# Tuning a minibinder against a Leptolyngbya boryana protein

A phenylalanine stood out on one helix of the target, flanked by leucine, methionine and several acidic residues, with a proline-bearing loop nearby. This surface belonged to the uncharacterized 14.6 kDa protein in the sodA1 3' region of Leptolyngbya boryana, and an 81-residue minibinder faced it with two helices.

Target sequence: MQTLAQMDILVVDDDPDTRDLLRFMLEDEGAIVTVAPNAKEALSLLERELPKLLVSDVAMPEMDGFELIGRVRELPKGETLPAIALTAYAREEDRQAALRSGFNDYLTKPVDPLELIRLVQQYCLAFPPDA

Starting binder sequence: STVRITVRFEGDDPEQLRQAVEWILRIARRLGLDVEVRVEGDTVTIEVRGLSPRQATAIAAYVRLIARELGLEVRVEVETD

Here is the predicted structure of the unmutated complex.
Amino acid sequence: MQTLAQMDILVVDDDPDTRDLLRFMLEDEGAIVTVAPNAKEALSLLERELPKLLVSDVAMPEMDGFELIGRVRELPKGETLPAIALTAYAREEDRQAALRSGFNDYLTKPVDPLELIRLVQQYCLAFPPDA
Amino acid sequence: STVRITVRFEGDDPEQLRQAVEWILRIARRLGLDVEVRVEGDTVTIEVRGLSPRQATAIAAYVRLIARELGLEVRVEVETD
């Protein structure tokens, strides 16, 4: 089943296991997945071309996900890019912090890949690929 | 060719062991993989069969993530069938 066909998705996480898992699960649904191991590499990719969806870890060394999303929202057309945060914290205040920083939604770690797929599909249905 | 993964979780909290098993069963069933679970005291052994190499990489990564989050000891063995 290819519910994410033609969807360019950027996954940013400094943990190689998370990158491997999420790439596989999303590609298995038909997505075109690019991975970045840190926020600086992610920004380099984003400045060249925006994906349809950004999935980013929050807790990253040097530049964290809150700083990353702030920079993304300043890019041309970056203010409307759907973005999902990956966070270790499940409390309501952590959700509010992610939304205030510019993310549209969040998931707690360890990431349940089936819940990630459902959430990604939800945002892709709101912004289908060009025909 | 297909791959077989044998996962062995060890821990003294039965609820964490049960949770790890549940998460692996959910993803394995989604992918249509054969799974066998054995419980022996504080050790749970899960064998997943029929994986492609890419599925094996993903399952091994998820197993390691689960073990780290739940504080379980884990051993992962990967064999080509």

Structures and binding changes alike came from a model that predicted and scored each variant's interface, with nothing measured. Each round mutated the best design so far, called the template.

## Round 1: Positions 57, 65 and 69

The binder's second helix received lysine in place of Thr57, isoleucine in place of Leu65 and histidine in place of Glu69. On the target, the threonine had touched Asp20, the leucine Asp17 and Leu21, and the glutamate Lys109 and Pro110.

Predicted binding was stronger, and the variant became the template. Lys57 only grazed target Asp20, Ile65 lay against Asp17 and Thr18, and His69 kept the Pro110 contact. The branched isoleucine may have fitted better, but no mutation could be credited individually.

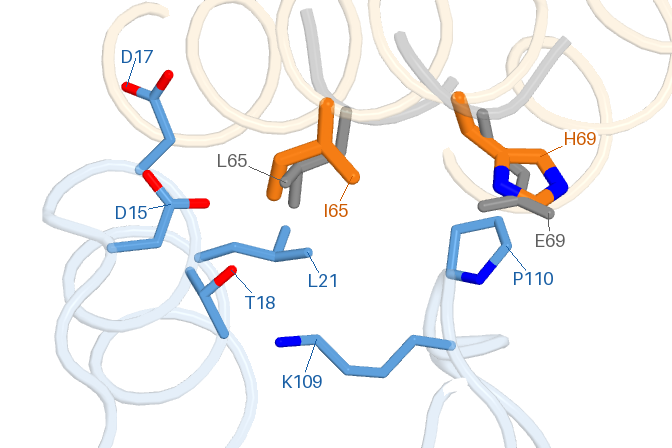
Isoleucine in place of Leu65 and histidine in place of Glu69, with old side chains gray, new ones orange, and target residues including Asp17, Thr18 and Pro110 blue. These views use one predicted model apiece and draw its polar contacts as dashes; the description keeps to bonds found in a majority of the models.

## Round 2: Positions 31 and 69

Tyrosine went in place of both Leu31 and His69, which had rested against target Phe24 and Pro110, respectively.

The variant scored slightly below the template and was set aside. Tyr31 reached target Met25 and Asp28 as well as Phe24, while Tyr69 stayed on Pro110. Touching more of the target did not, by itself, improve the prediction.

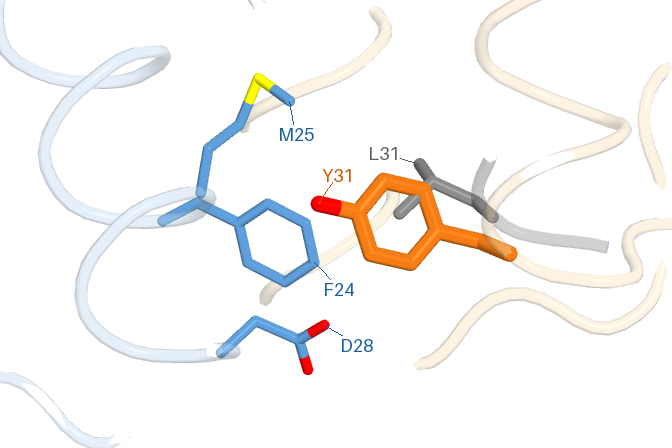
Tyrosine in place of Leu31, with target Phe24, Met25 and Asp28.

## Round 3: Positions 65 and 68

This round put lysine in place of Ile65 and alanine in place of Arg68. The isoleucine had contacted target Asp17 and Thr18, and the arginine had formed salt bridges with Asp15 and Asp17.

Predicted binding was far weaker, so the template stood. Lys65 paired with target Asp15 and hydrogen-bonded to Thr18, but Ala68 made no lasting contact, and binder Arg54 lost its hold on Phe24 and Glu27. Lysine probably could not make up for both the isoleucine's packing and an arginine spanning two carboxylates, although the two effects were not separated.

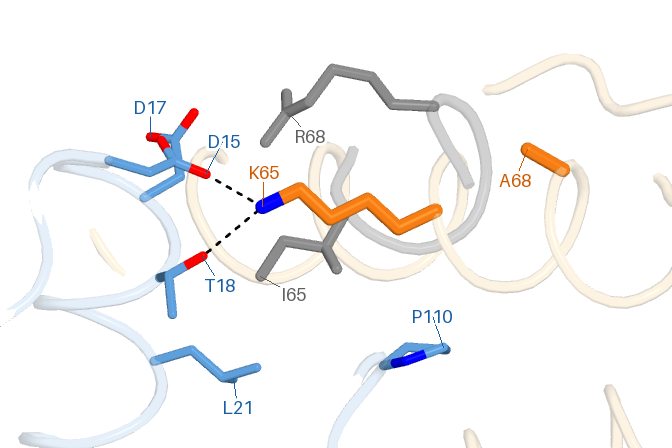
Lysine in place of Ile65 and alanine in place of Arg68, with target Asp15, Asp17 and Thr18.

## Round 4: Position 62

The only mutation was tryptophan in place of Tyr62, a second-helix residue lying against target Leu21 and Pro113.

It scored below the template and was dropped. Trp62 kept both contacts and added a hydrogen bond to the backbone of target Val111. Elsewhere, some contacts formed, but binder Arg30 lost its salt bridge to target Glu29, and binder Arg54 and Gln55 left Phe24. The larger ring may have shifted the whole binder to a less favorable seat.

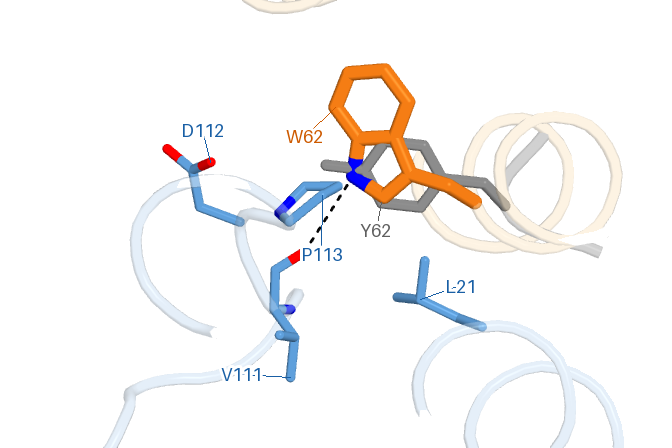
Tryptophan in place of Tyr62, with target Leu21, Val111 and Pro113.

## Round 5: Position 55

Alanine was tried in place of Gln55, which had leaned on target Phe24 from the second helix.

Predicted binding was slightly stronger, and the mutation was carried forward. Ala55 still touched Phe24, suggesting that a methyl group sufficed beside the ring. Alanine's preference for helices may also have helped.

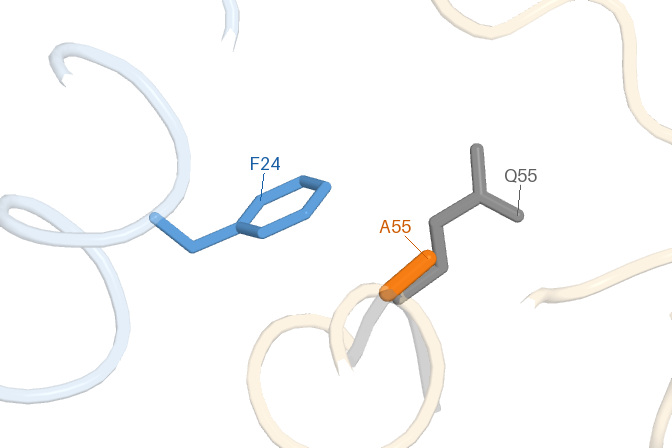
Alanine in place of Gln55, with target Phe24.

## Round 6: Positions 26, 55 and 69

The binder took lysine in place of Arg26, glutamine in place of Ala55 and tyrosine in place of His69. The arginine had paired with target Asp112 and touched Leu114, while the other two had met Phe24 and Pro110.

The variant scored about level with the template, which was retained. All those contacts persisted, and binder Ile27 gained one with target Pro113. Either positive side chain seemed able to serve Asp112, though small opposing effects could have cancelled.

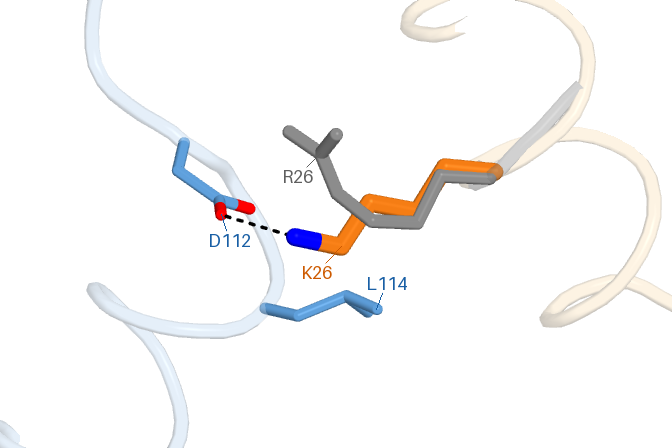
Lysine in place of Arg26, with target Asp112 and Leu114.

## Round 7: Positions 55, 63 and 69

Glutamine in place of Ala55 and tyrosine in place of His69, at the contacts with target Phe24 and Pro110, were now joined by isoleucine in place of Val63, which had no stable target partner.

Predicted binding was essentially unchanged, and nothing was adopted. Ile63 also stayed off the target, and the other two positions kept their partners, consistent with an undisturbed interface.

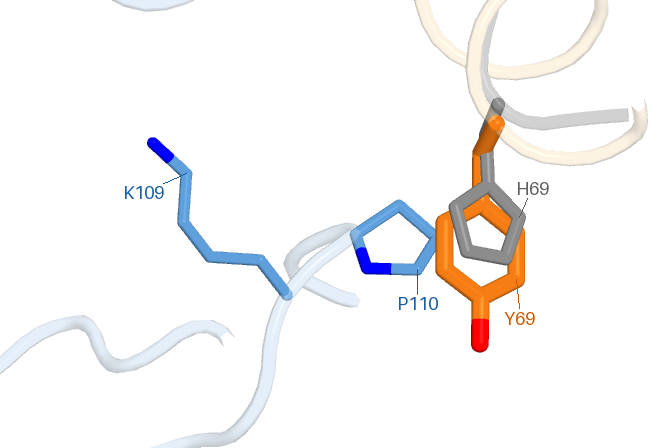
Tyrosine in place of His69, with target Lys109 and Pro110.

## Round 8: Positions 54, 55 and 69

Leucine in place of Arg54 accompanied glutamine in place of Ala55 and tyrosine in place of His69. Arg54 had both lain against target Phe24 and formed a salt bridge with Glu27; the others had touched Phe24 and Pro110.

This combination scored slightly below the template and was discarded. The nonpolar contacts survived, but leucine could not pair with Glu27. Since the companion mutations had appeared in two neutral variants, the missing salt bridge was the likeliest cause.

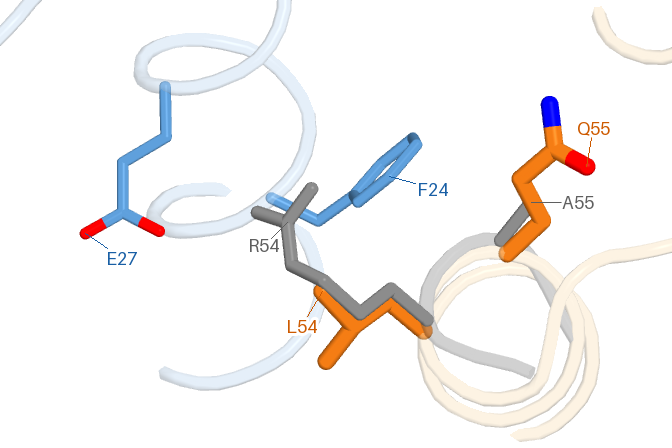
Leucine in place of Arg54 and glutamine in place of Ala55, with target Phe24.

## Round 9: Positions 29, 30 and 69

The mutations were glutamate in place of Arg29, tyrosine in place of Arg30 and phenylalanine in place of His69. On the binder's first helix, Arg29 had made no lasting contact, whereas Arg30 had paired with target Glu29 and touched Leu114. His69 had rested on target Pro110.

The variant scored slightly above the template and replaced it. Tyr30 hydrogen-bonded to target Glu29 and met both Leu114 and Ile117, Phe69 lay on Pro110, and the binder's own Glu29 stayed clear. The rings plausibly suited these nonpolar partners, but the gain belonged to the three mutations together.

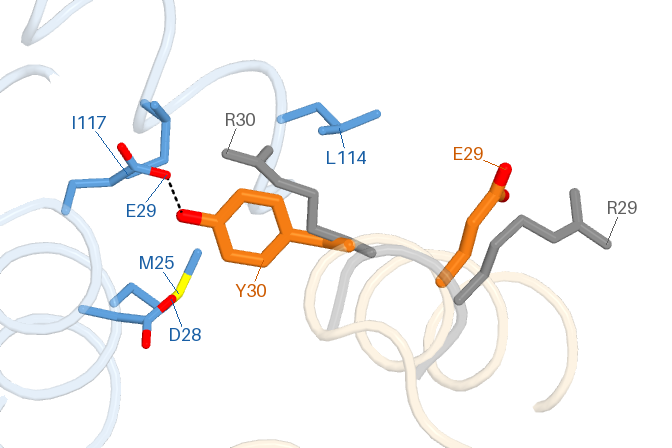
Tyrosine in place of Arg30 and glutamate in place of Arg29, with target Glu29, Leu114 and Ile117.

## Round 10: Positions 57 and 65

Tyrosine went in place of Lys57, which had only brushed target Asp20, and serine in place of Ile65, which had sat against Asp17 and Thr18.

Predicted binding became far weaker, and neither mutation was kept. Tyr57 hydrogen-bonded to target Asp20, but Ser65 merely skimmed Pro110, and binder Arg64 no longer packed against Asp17. As in round 3, a large drop accompanied a polar replacement for Ile65. This suggested a need for nonpolar bulk there, although both rounds included another mutation.

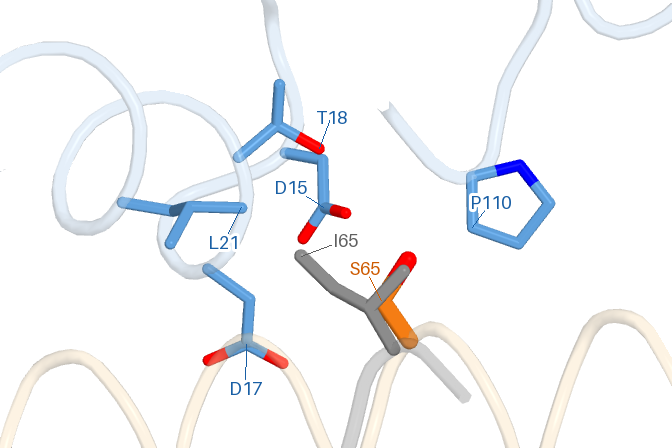
Serine in place of Ile65, with target Asp17, Thr18 and Pro110.

## Round 11: Positions 29, 30 and 69

Arginine returned in place of both binder Glu29 and Tyr30, with tyrosine in place of Phe69. The glutamate had lacked a partner, Tyr30 had engaged target Glu29, Leu114 and Ile117, and Phe69 had touched Pro110.

The result scored slightly below the template and was not adopted. Arg29 stayed off the target, Tyr69 kept Pro110, and Arg30 regained its salt bridge but missed Ile117. That lost packing offered one explanation.

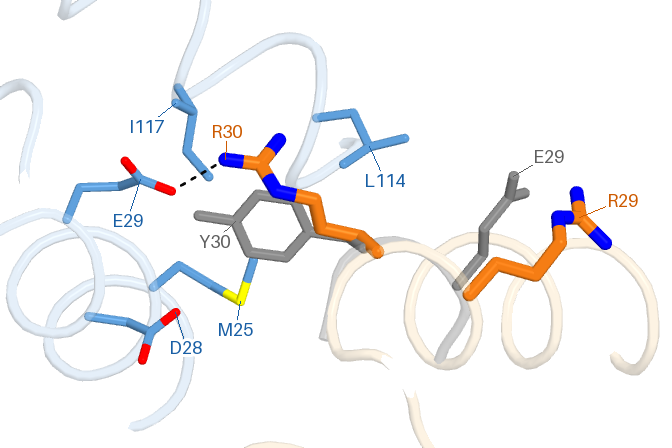
Arginine in place of binder Tyr30 and Glu29, with target Glu29, Leu114 and Ile117.

## Round 12: Positions 29, 55 and 69

This variant carried arginine in place of binder Glu29, glutamine in place of Ala55 and tyrosine in place of Phe69. Only the latter two had contacted the target, at Phe24 and Pro110.

Predicted binding was slightly weaker, leaving the template as it was. Both contacts remained and Tyr69 also reached target Lys109, but binder Tyr30 slipped off Ile117. That slip may have contributed, as may the glutamine, given round 5.

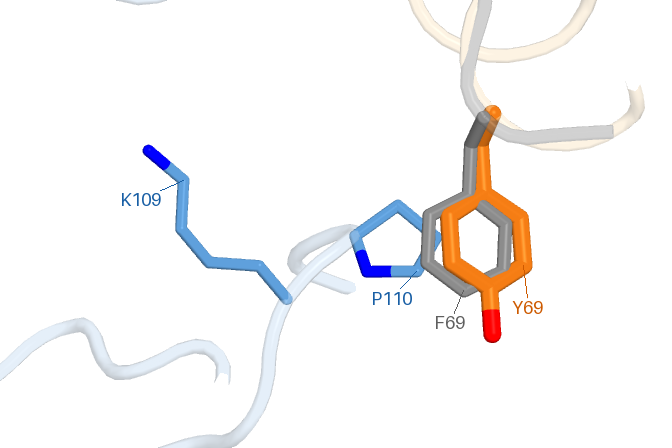
Tyrosine in place of Phe69, with target Lys109 and Pro110.

## Round 13: Positions 61 and 80

Serine was put in place of Ala61, which had touched target Asp17, and glutamate in place of Thr80, a strand residue without a target partner.

Predicted binding hardly moved, and the template was retained. Ser61 added a hydrogen bond to Asp17, Glu80 stayed clear, and binder Tyr30 lost target Ile117. The new bond may only have repaid the cost of displacing water from the polar groups.

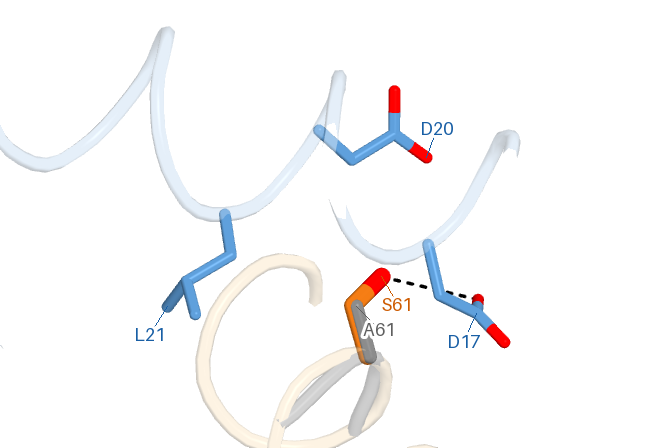
Serine in place of Ala61, with target Asp17, Asp20 and Leu21.

## Round 14: Positions 30, 55 and 69

The binder received arginine in place of Tyr30, glutamine in place of Ala55 and tyrosine in place of Phe69. Tyr30 had met target Glu29, Leu114 and Ile117, and the others Phe24 and Pro110.

The variant scored slightly below the template and was set aside. Arg30 formed a salt bridge with target Glu29, and of those partners only Ile117 was lost. Losing that contact had also accompanied the neutral result of round 13, so it was probably not the whole explanation.

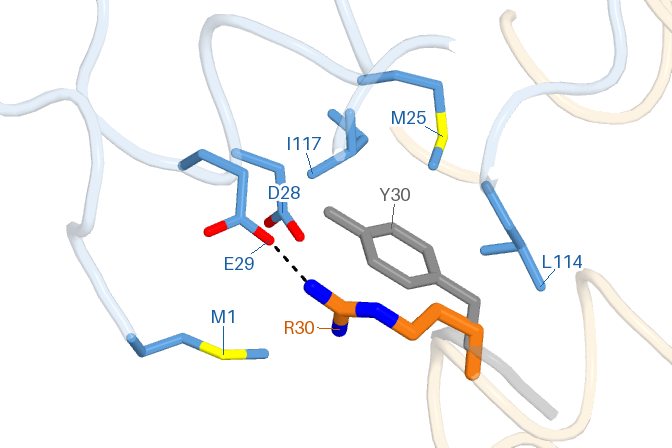
Arginine in place of Tyr30, with target Glu29, Leu114 and Ile117.

## The resulting design and the target's preferences

The best design was the template from round 9, with far stronger predicted binding than the start. It differed by carrying Glu29, Tyr30, Ala55, Lys57, Ile65 and Phe69.

Final binder sequence: STVRITVRFEGDDPEQLRQAVEWILRIAEYLGLDVEVRVEGDTVTIEVRGLSPRAAKAIAAYVRIIARFLGLEVRVEVETD

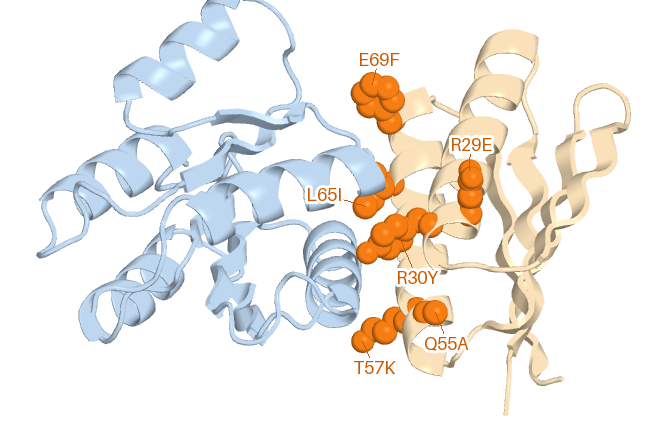
The final complex, with the target pale blue, the binder pale orange and side chains that differ from the start as orange spheres.

The predictions favored nonpolar packing bordered by positive charges. Binder Leu31, Arg54, Ala55 and Ala58 surrounded target Phe24, Tyr62 covered Leu21 and Pro113, and Trp23 and Phe69 met Pro110. Binder Arg64 and Arg68 served the acidic patch at target Asp15 and Asp17, Arg54 paired with Glu27, and arginine or lysine at position 26 paired with Asp112. Alanine at binder position 55 was a mild preference, as were aromatic rings at 30 and 69 when introduced together with glutamate at 29.

The predictions disfavored tryptophan at binder position 62, and extra contacts or hydrogen bonds were no guarantee of a gain. Above all, they favored keeping nonpolar bulk at position 65 with arginine at 68, and avoiding the combinations that put lysine or serine in place of Ile65.